The target was the HicB-like antitoxin of toxin-antitoxin system domain-containing protein, from bacteria.

Target sequence: MKQRRDIKHFRDLDVYGLAFNLLQLIKGIFMRRKHFPVIVEQDDDGIFIVTCPVFKGCHSYGHTIDEAMENIKEAIGACLDEDITEFDGYTQFVGVRDVEIAV

Starting nanobody (VHH), numbered sequentially along the chain: QVQLQESGGGLVQPGGSLRLSCAASGFTSDTGAMSWVRQAPGEGREWVSSILLPIGRTYYADSVKGRFTIARDNVKNTLYLLMDSLKSDDTAVYYCARSKGGASGGGYQYWGQGTQVTVSS

Backbone model:
């Protein structure tokens, strides 16, 4: 069988293009459900201020937490559509914790 | 017809000051965010500062904190960037940008044409 030095069979299809497209599809399926950290704060007027630190300048607000979270989701989505930030494949967001310190 | 027009750029010496203006028309000024974004030659775009509308909350990139001030004139629907203590690293085209439908963010749906700021001795 094998005097084919590359097991890729030299089909005149763009094998490298097909492999690349398959990798992008798998990444797309996998990456469609990424988690983004959101910092939630409330100011003196009771307004919820939200920030996604993954993107510079990604801030929003709402008069309820649910409204603020919907608004920051929209802002994050817009950031992804305009500028595709290369995500570090070696780290995964797992959560945020607050820590109490006596001052 | 949505328009953003920047003005006020120019040549200035290090340590100098400039005030940029962005005239906004065709928007309501009640929701969203307005931002300054800059781009130096051969570089990507860099977010500089934002103000959330209508609540007036302001944010600054670390590289400009304490030197730049974003402000809005609601009557004229004009956004300002007051730049003090300018450095050569601030040389860039400065764009006014607006996000729609979610207040602020890095996703900018409307852009002005830009105004050149050059800091050179």
């Amino acid at each position: 069988m094998k005097q084919r030095r590359d097991i890729k069979h030299f089909r005149d299809l763009d094998v490298y293009g097909l492999a690349f497209n398959l990798l992008q599809l798998i990444k797309g399926i996998f990456m469609r459900r990424k988690h983004f950290p959101v910092i939630v704060e409330q100011d003196d007027d009771g307004i919820f201020i939200v920030t996604c630190p993954v993107f510079k300048g990604c801030h929003s607000y709402g008069h309820t937490i649910d409204e603020a979270m919907e608004n920051i989701k929209e802002a994050i989505g817009a950031c992804l559509d305009e500028d595709i930030t290369e995500f570090d494949g070696y780290t995964q967001f797992v959560g945020v914790r607050d820590v109490e310190i006596a001052v | 017809q949505v328009q953003l027009q920047e003005s006020g750029g120019g040549l200035v010496q290090p340590g100098g000051s400039l005030r940029l203006s962005c005239a906004a028309s065709g928007f309501t000024s009640d929701t969203g965010a307005m931002s300054w974004v800059r781009q130096a030659p051969g570089e990507g775009r860099e977010w500089v500062s934002s103000i959330l509308l209508p609540i007036g909350r302001t944010y600054y990139a670390d590289s400009v904190k304490g030197r730049f001030t974003i402000a809005r004139d609601n009557v004229k629907n004009t956004l300002y960037l007051l730049m003090d203590s300018l450095k050569s690293d601030d040389t860039a085209v400065y764009y006014c940008a607006r996000s729609k439908g979610g207040a602020s963010g890095g996703g900018y749906q409307y852009w002005g044409q830009g105004t050149q700021v050059t800091v050179s001795s």

Every structure and binding outcome described here was computed, not measured.

## Candidate 1

R57→Y + G105→Q was predicted to boost binding, and this design became the current lead. In CDR2, arginine had only grazed target D43 and I49, whereas tyrosine lay against both and hydrogen-bonded to D43, its ring and hydroxyl suiting this mixed patch. In CDR3, Q105 settled against target K56. Either mutation could have supplied the gain.

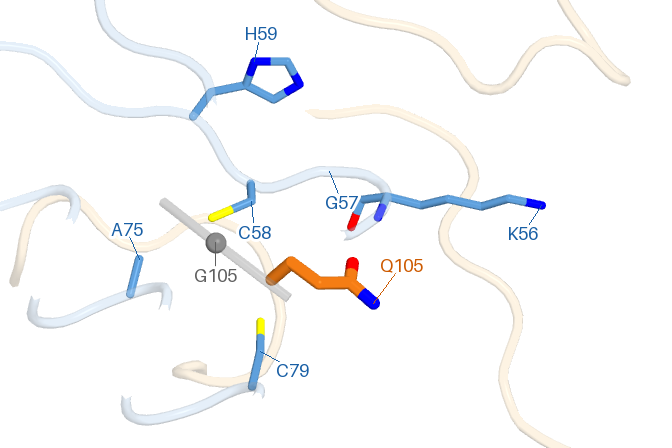
G105→Q near target K56, G57 and C79, with the old residue gray, the new one orange and target residues blue. The close-ups each come from a single predicted structure, whose polar contacts are dashed; the description keeps to bonds found in a majority of the models.

## Candidate 2

With Y57→N + Y59→L, predicted affinity decreased sharply. The lead's Y57 had covered target D43 and I49, and its Y59 had rested on target H59. The variant could not be placed reliably, suggesting that at least one ring helped anchor CDR2.

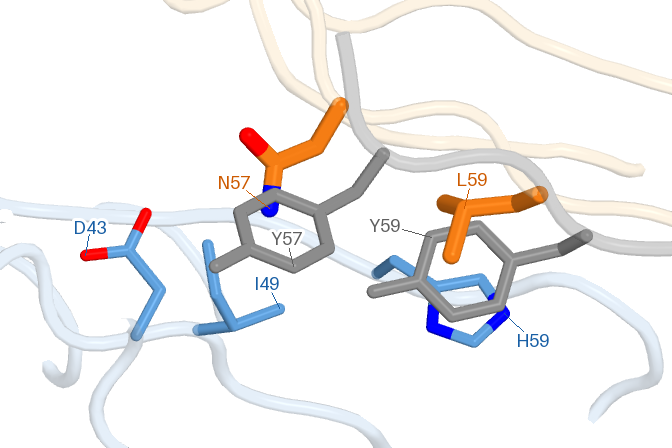
Y57→N + Y59→L beside target D43, I49 and H59.

## Candidate 3

G102→L was expected to hurt. This CDR3 glycine had skimmed target H59 and S60, while leucine made a backbone hydrogen bond to S60 and packed against Y61 and N71. The added contacts did not explain the loss.

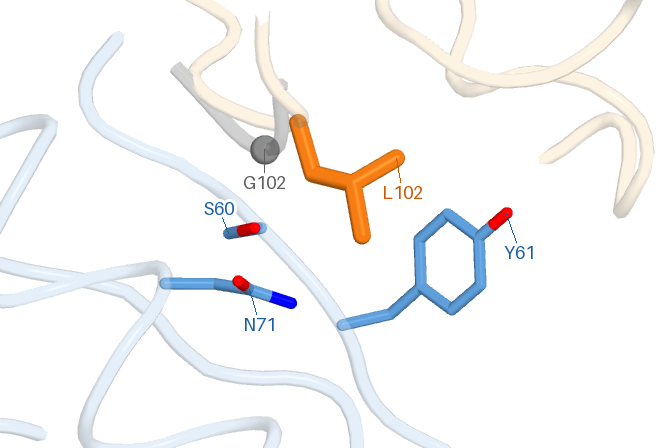
G102→L with target S60, Y61 and N71.

## Candidate 4

The modelled interface deteriorated with Y57→R + Q105→Y. R57 formed a salt bridge to target D43 but lacked tyrosine's packing. Y105 left target K56 for G57 and I84, bonding to the G57 backbone. The new interactions apparently did not make up for those surrendered.

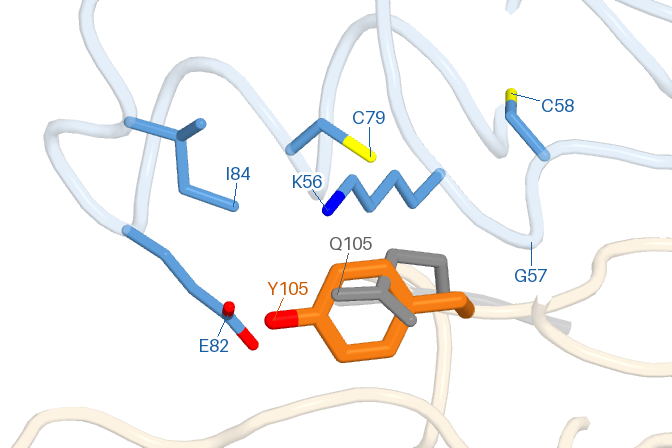
Q105→Y near target K56, G57 and I84.

## Candidate 5

L53→D + Y57→D was predicted to diminish binding greatly. L53 had made a backbone hydrogen bond to target Y61, and Y57 had bonded to target D43. No trustworthy binding arrangement emerged, perhaps partly because the new negative charge was repelled by D43.

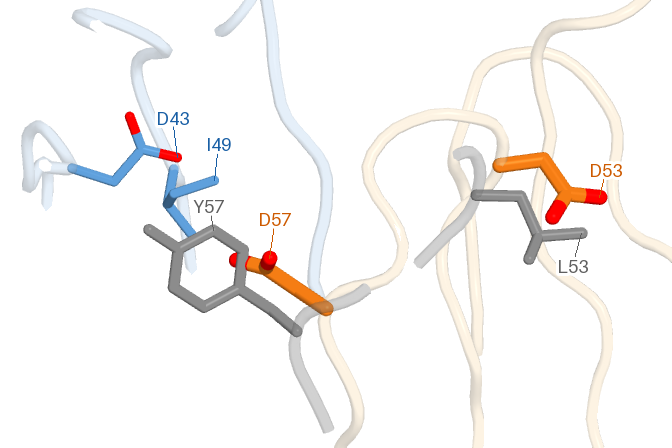
L53→D + Y57→D with target D43 and I49.

## Candidate 6

Y59→H + G107→W decreased predicted affinity. The binder's new histidine still lay against target H59, and tryptophan turned a glancing CDR3 contact with target A78 into packing along helical E74, A75 and A78. The contacts gave no clear cause for the decline.

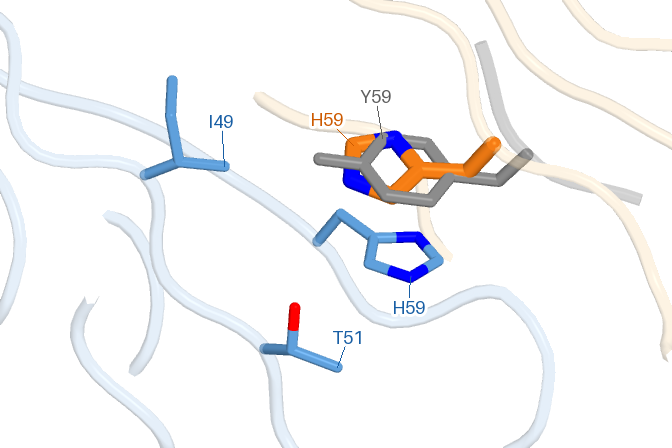
Binder Y59→H beside target I49, T51 and H59.

## Candidate 7

I55→W was expected to hurt badly. Isoleucine in CDR2 had fitted against the target's strand residues I47 and Y61, and the variant had no dependable placement. The much larger indole probably did not fit there.

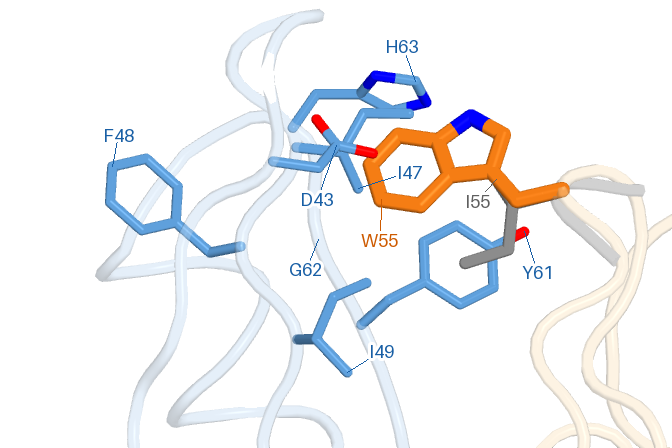
I55→W, overlaid on the earlier design's pose, near target I47, I49 and Y61.

## Candidate 8

Predicted affinity decreased with P54→R + I55→V. Arginine, like proline, only brushed target Y61, and valine retained the contacts with target I47 and Y61. Lost proline rigidity or a smaller hydrophobic surface may have mattered, but the contacts did not settle it.

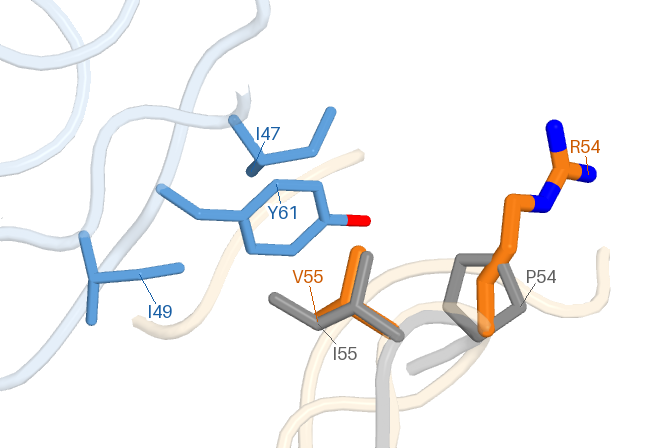
P54→R + I55→V with target I47, I49 and Y61.

## Candidate 9

L52→N + L53→G made the modelled interface deteriorate severely. L52 had spanned target H59, S60 and Y61, with the L53 backbone bonded to Y61. The variant's position was uncertain, plausibly because it lost hydrophobic packing while glycine loosened CDR2.

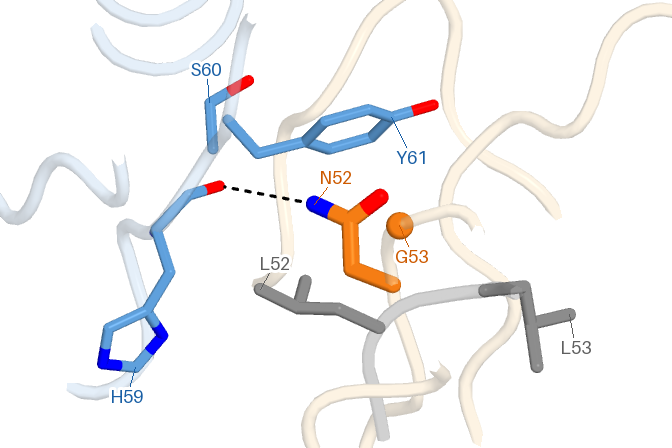
L52→N + L53→G beside target H59, S60 and Y61.

## Candidate 10

S104→P was predicted to diminish binding. The nanobody shifted on the target, and this CDR3 position exchanged faint contacts with target G57 and C58 for one with S60. Proline restricts the backbone and lacks an amide hydrogen, either of which could have disturbed the loop.

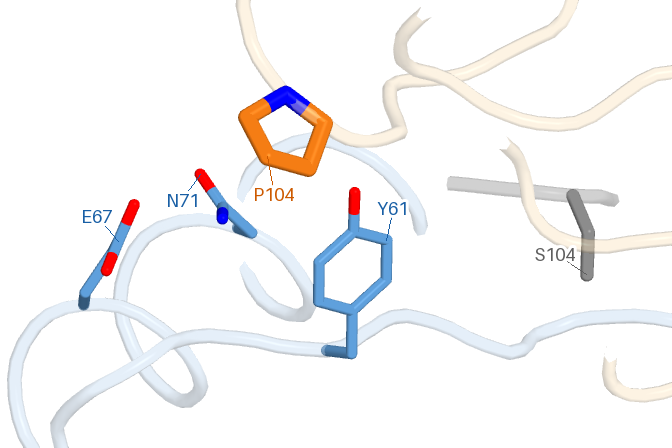
S104→P, with the old binder overlaid on the new pose, near target Y61, E67 and N71.

## Candidate 11

G101→Y increased predicted affinity and joined the current lead. Glycine had made no lasting contact, whereas tyrosine packed against the target helix at N71 and E74 and made a backbone hydrogen bond to S60. Binder Q105 also gained packing with target F55 and hydrogen bonds to the K56 backbone, suggesting that CDR3 as a whole sat better.

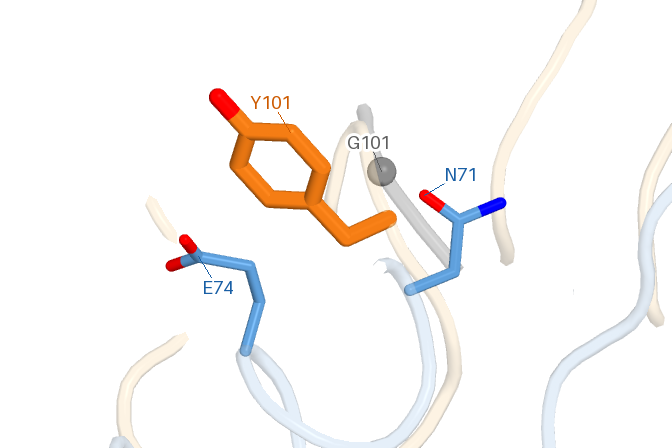
G101→Y beside target N71 and E74.

## Candidate 12

The modelled interface improved with K100→H + Q109→E, and both were carried forward. Neither CDR3 position had consistently touched the target. H100 now hydrogen-bonded to target E74, and binder Y101 extended onto A75 and A78. E109 still made no steady contact, so histidine seemed the likelier contributor, though it was not tested alone.

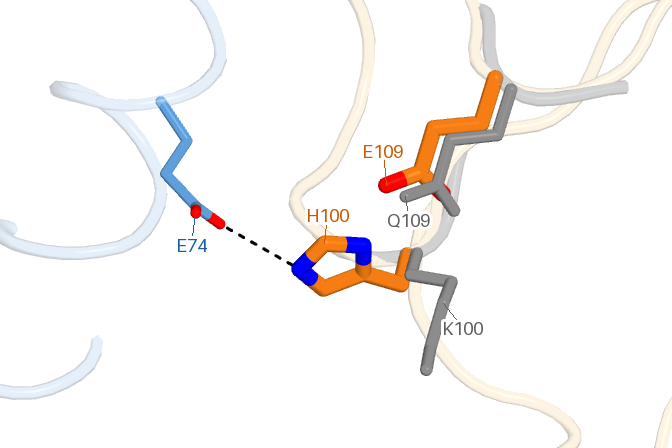
K100→H + Q109→E with target E74.

## Candidate 13

G32→M + I55→T brought a large decrease in predicted affinity. In CDR1, methionine packed against target Y61 and N71 where glycine had hardly reached Y61, and binder P54 also closed onto Y61. Threonine, however, lost target I47. That hydrophobic contact may have outweighed the additions, although methionine could have carried its own cost.

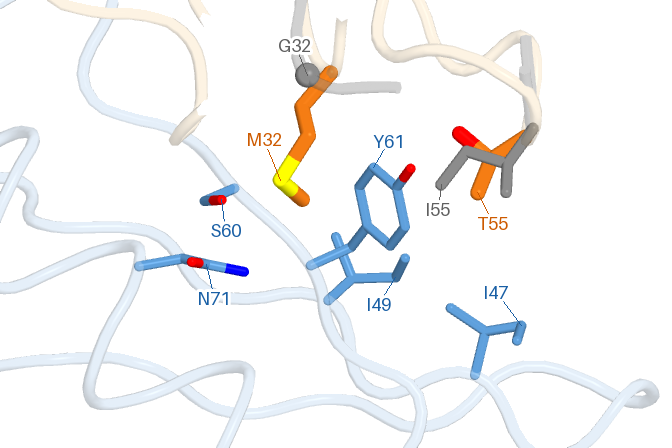
G32→M + I55→T near target I47, Y61 and N71.

## Candidate 14

Y101→N + S104→T was expected to hurt severely. Asparagine hydrogen-bonded to target E74 but gave up the ring's packing with N71, A75 and A78. Position 104 left target A75 and switched its backbone pairing from G57 to H59. Binder H100 and A103 lost their hydrogen bonds and Q105 left target F55, suggesting disruption across CDR3.

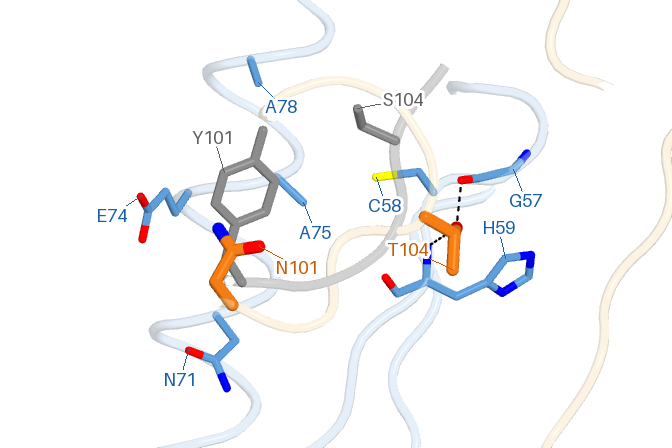
Y101→N + S104→T with target G57, H59, N71, E74, A75 and A78.

## Candidate 15

L53→I + G107→A left predicted affinity essentially unchanged, and the current lead stayed. Isoleucine preserved the backbone hydrogen bond to target Y61, as a conservative swap might. Alanine firmed up glycine's light contact with target A78, with no net benefit for the pair.

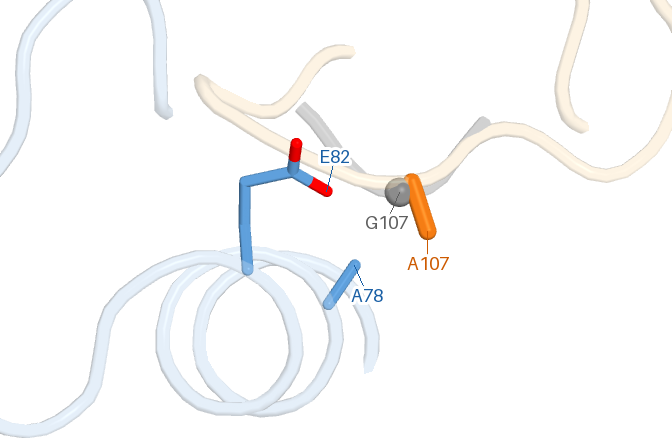
G107→A beside target A78 and E82.

## Candidate 16

With Q105→L, the modelled interface deteriorated. Glutamine had packed against target F55 and K56 and bonded to the K56 backbone, whereas leucine merely grazed C79. Binder S104 traded its bond to target G57 for one to A75, H100 lost its bond to E74, and Y101 left A78. Glutamine's amide probably helped hold the loop in place.

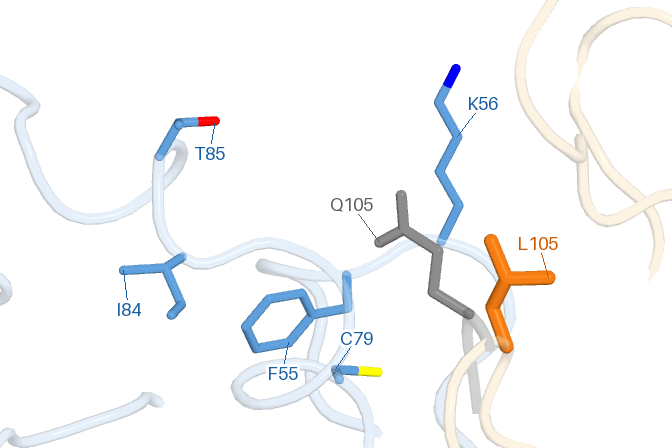
Q105→L near target F55, K56 and C79.

## Candidate 17

Y57→R + G106→W was predicted to diminish binding. Arginine kept target I49 but lost D43. Tryptophan covered target F55, C79, E82 and E86, far more than glycine had reached, while binder Q105 lost F55. The extra bulk may have displaced a useful contact.

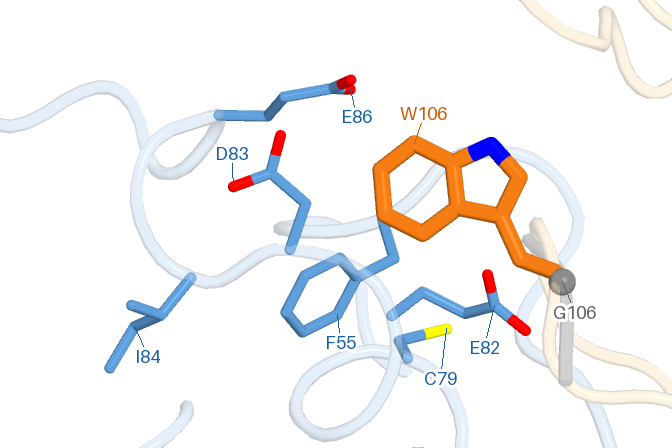
G106→W with target F55, C79, E82 and E86.

## Candidate 18

Y101→S decreased predicted affinity. Serine retained the backbone bond to target S60 and the contacts with N71 and E74, but not those with A75 and A78. This suggested that tyrosine's reach over the two helical alanines was valuable.

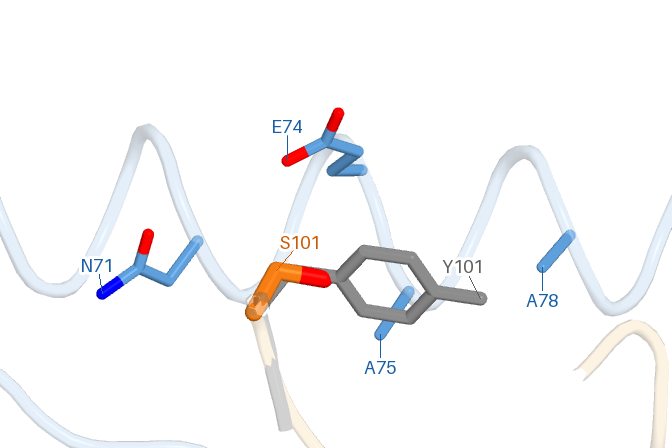
Y101→S beside target N71, E74, A75 and A78.

## Candidate 19

The modelled interface deteriorated greatly with L52→N + G107→H. Asparagine kept target Y61 but replaced leucine's packing against H59 and S60 with a hydrogen bond to H59, onto which binder S50 and A103 now packed. Histidine pressed on target A78, which glycine had only skimmed, and binder Q105 lost its backbone pairing with K56. Both candidates containing N52 fared very poorly, hinting at a hydrophobic preference, though neither isolated it.

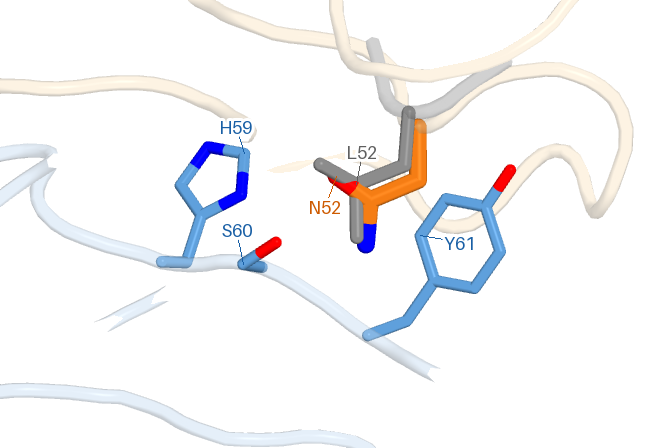
L52→N with target H59, S60 and Y61.

## The resulting design

The best design was candidate 12, carrying R57→Y + K100→H + G101→Y + G105→Q + Q109→E. Its predicted binding was far better than that of the start, and its interface was modelled with moderate confidence.

Final sequence: QVQLQESGGGLVQPGGSLRLSCAASGFTSDTGAMSWVRQAPGEGREWVSSILLPIGYTYYADSVKGRFTIARDNVKNTLYLLMDSLKSDDTAVYYCARSHYGASQGGYEYWGQGTQVTVSS

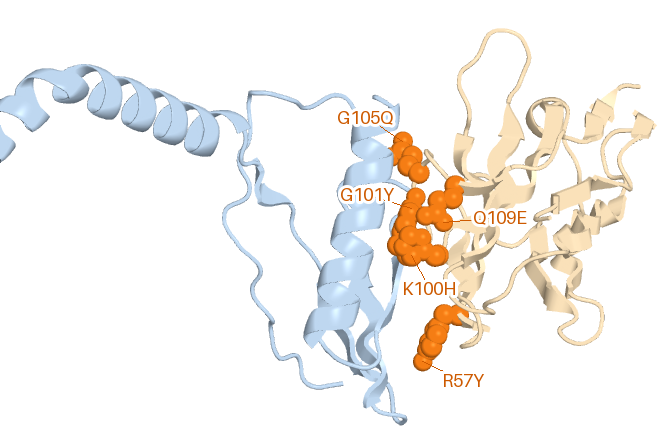
The final complex, with the target pale blue, the binder pale orange and side chains differing from the start as orange spheres.

## What the predictions favored

Against the target's strands, the predictions favored medium-sized hydrophobic side chains and tyrosines in CDR2: L52 across target H59 to Y61, I55 on I47 and Y61, Y57 on D43 and I49, and Y59 on H59. Binder position 53 bonded through its backbone as either leucine or isoleucine.

In CDR3, they favored an aromatic Y101 along the target helix from N71 to A78, a polar Q105 bonding to the target K56 backbone, and probably H100 as a partner for target E74. The small binder residues A103 and S104 paired with the backbones of target H59 and G57. From the framework, W47 rested on target K56 and G57, and R45 formed a salt bridge with E82.

The predictions disfavored tryptophan at binder position 55, leucine at 102 or 105, proline at 104 and small polar residues at 101, as well as paired mutations that removed the CDR2 tyrosines or made its hydrophobic residues polar. Enlarging glycines 32, 106 and 107 added contacts without improving any combination tried, so more contact alone was a poor guide to predicted affinity.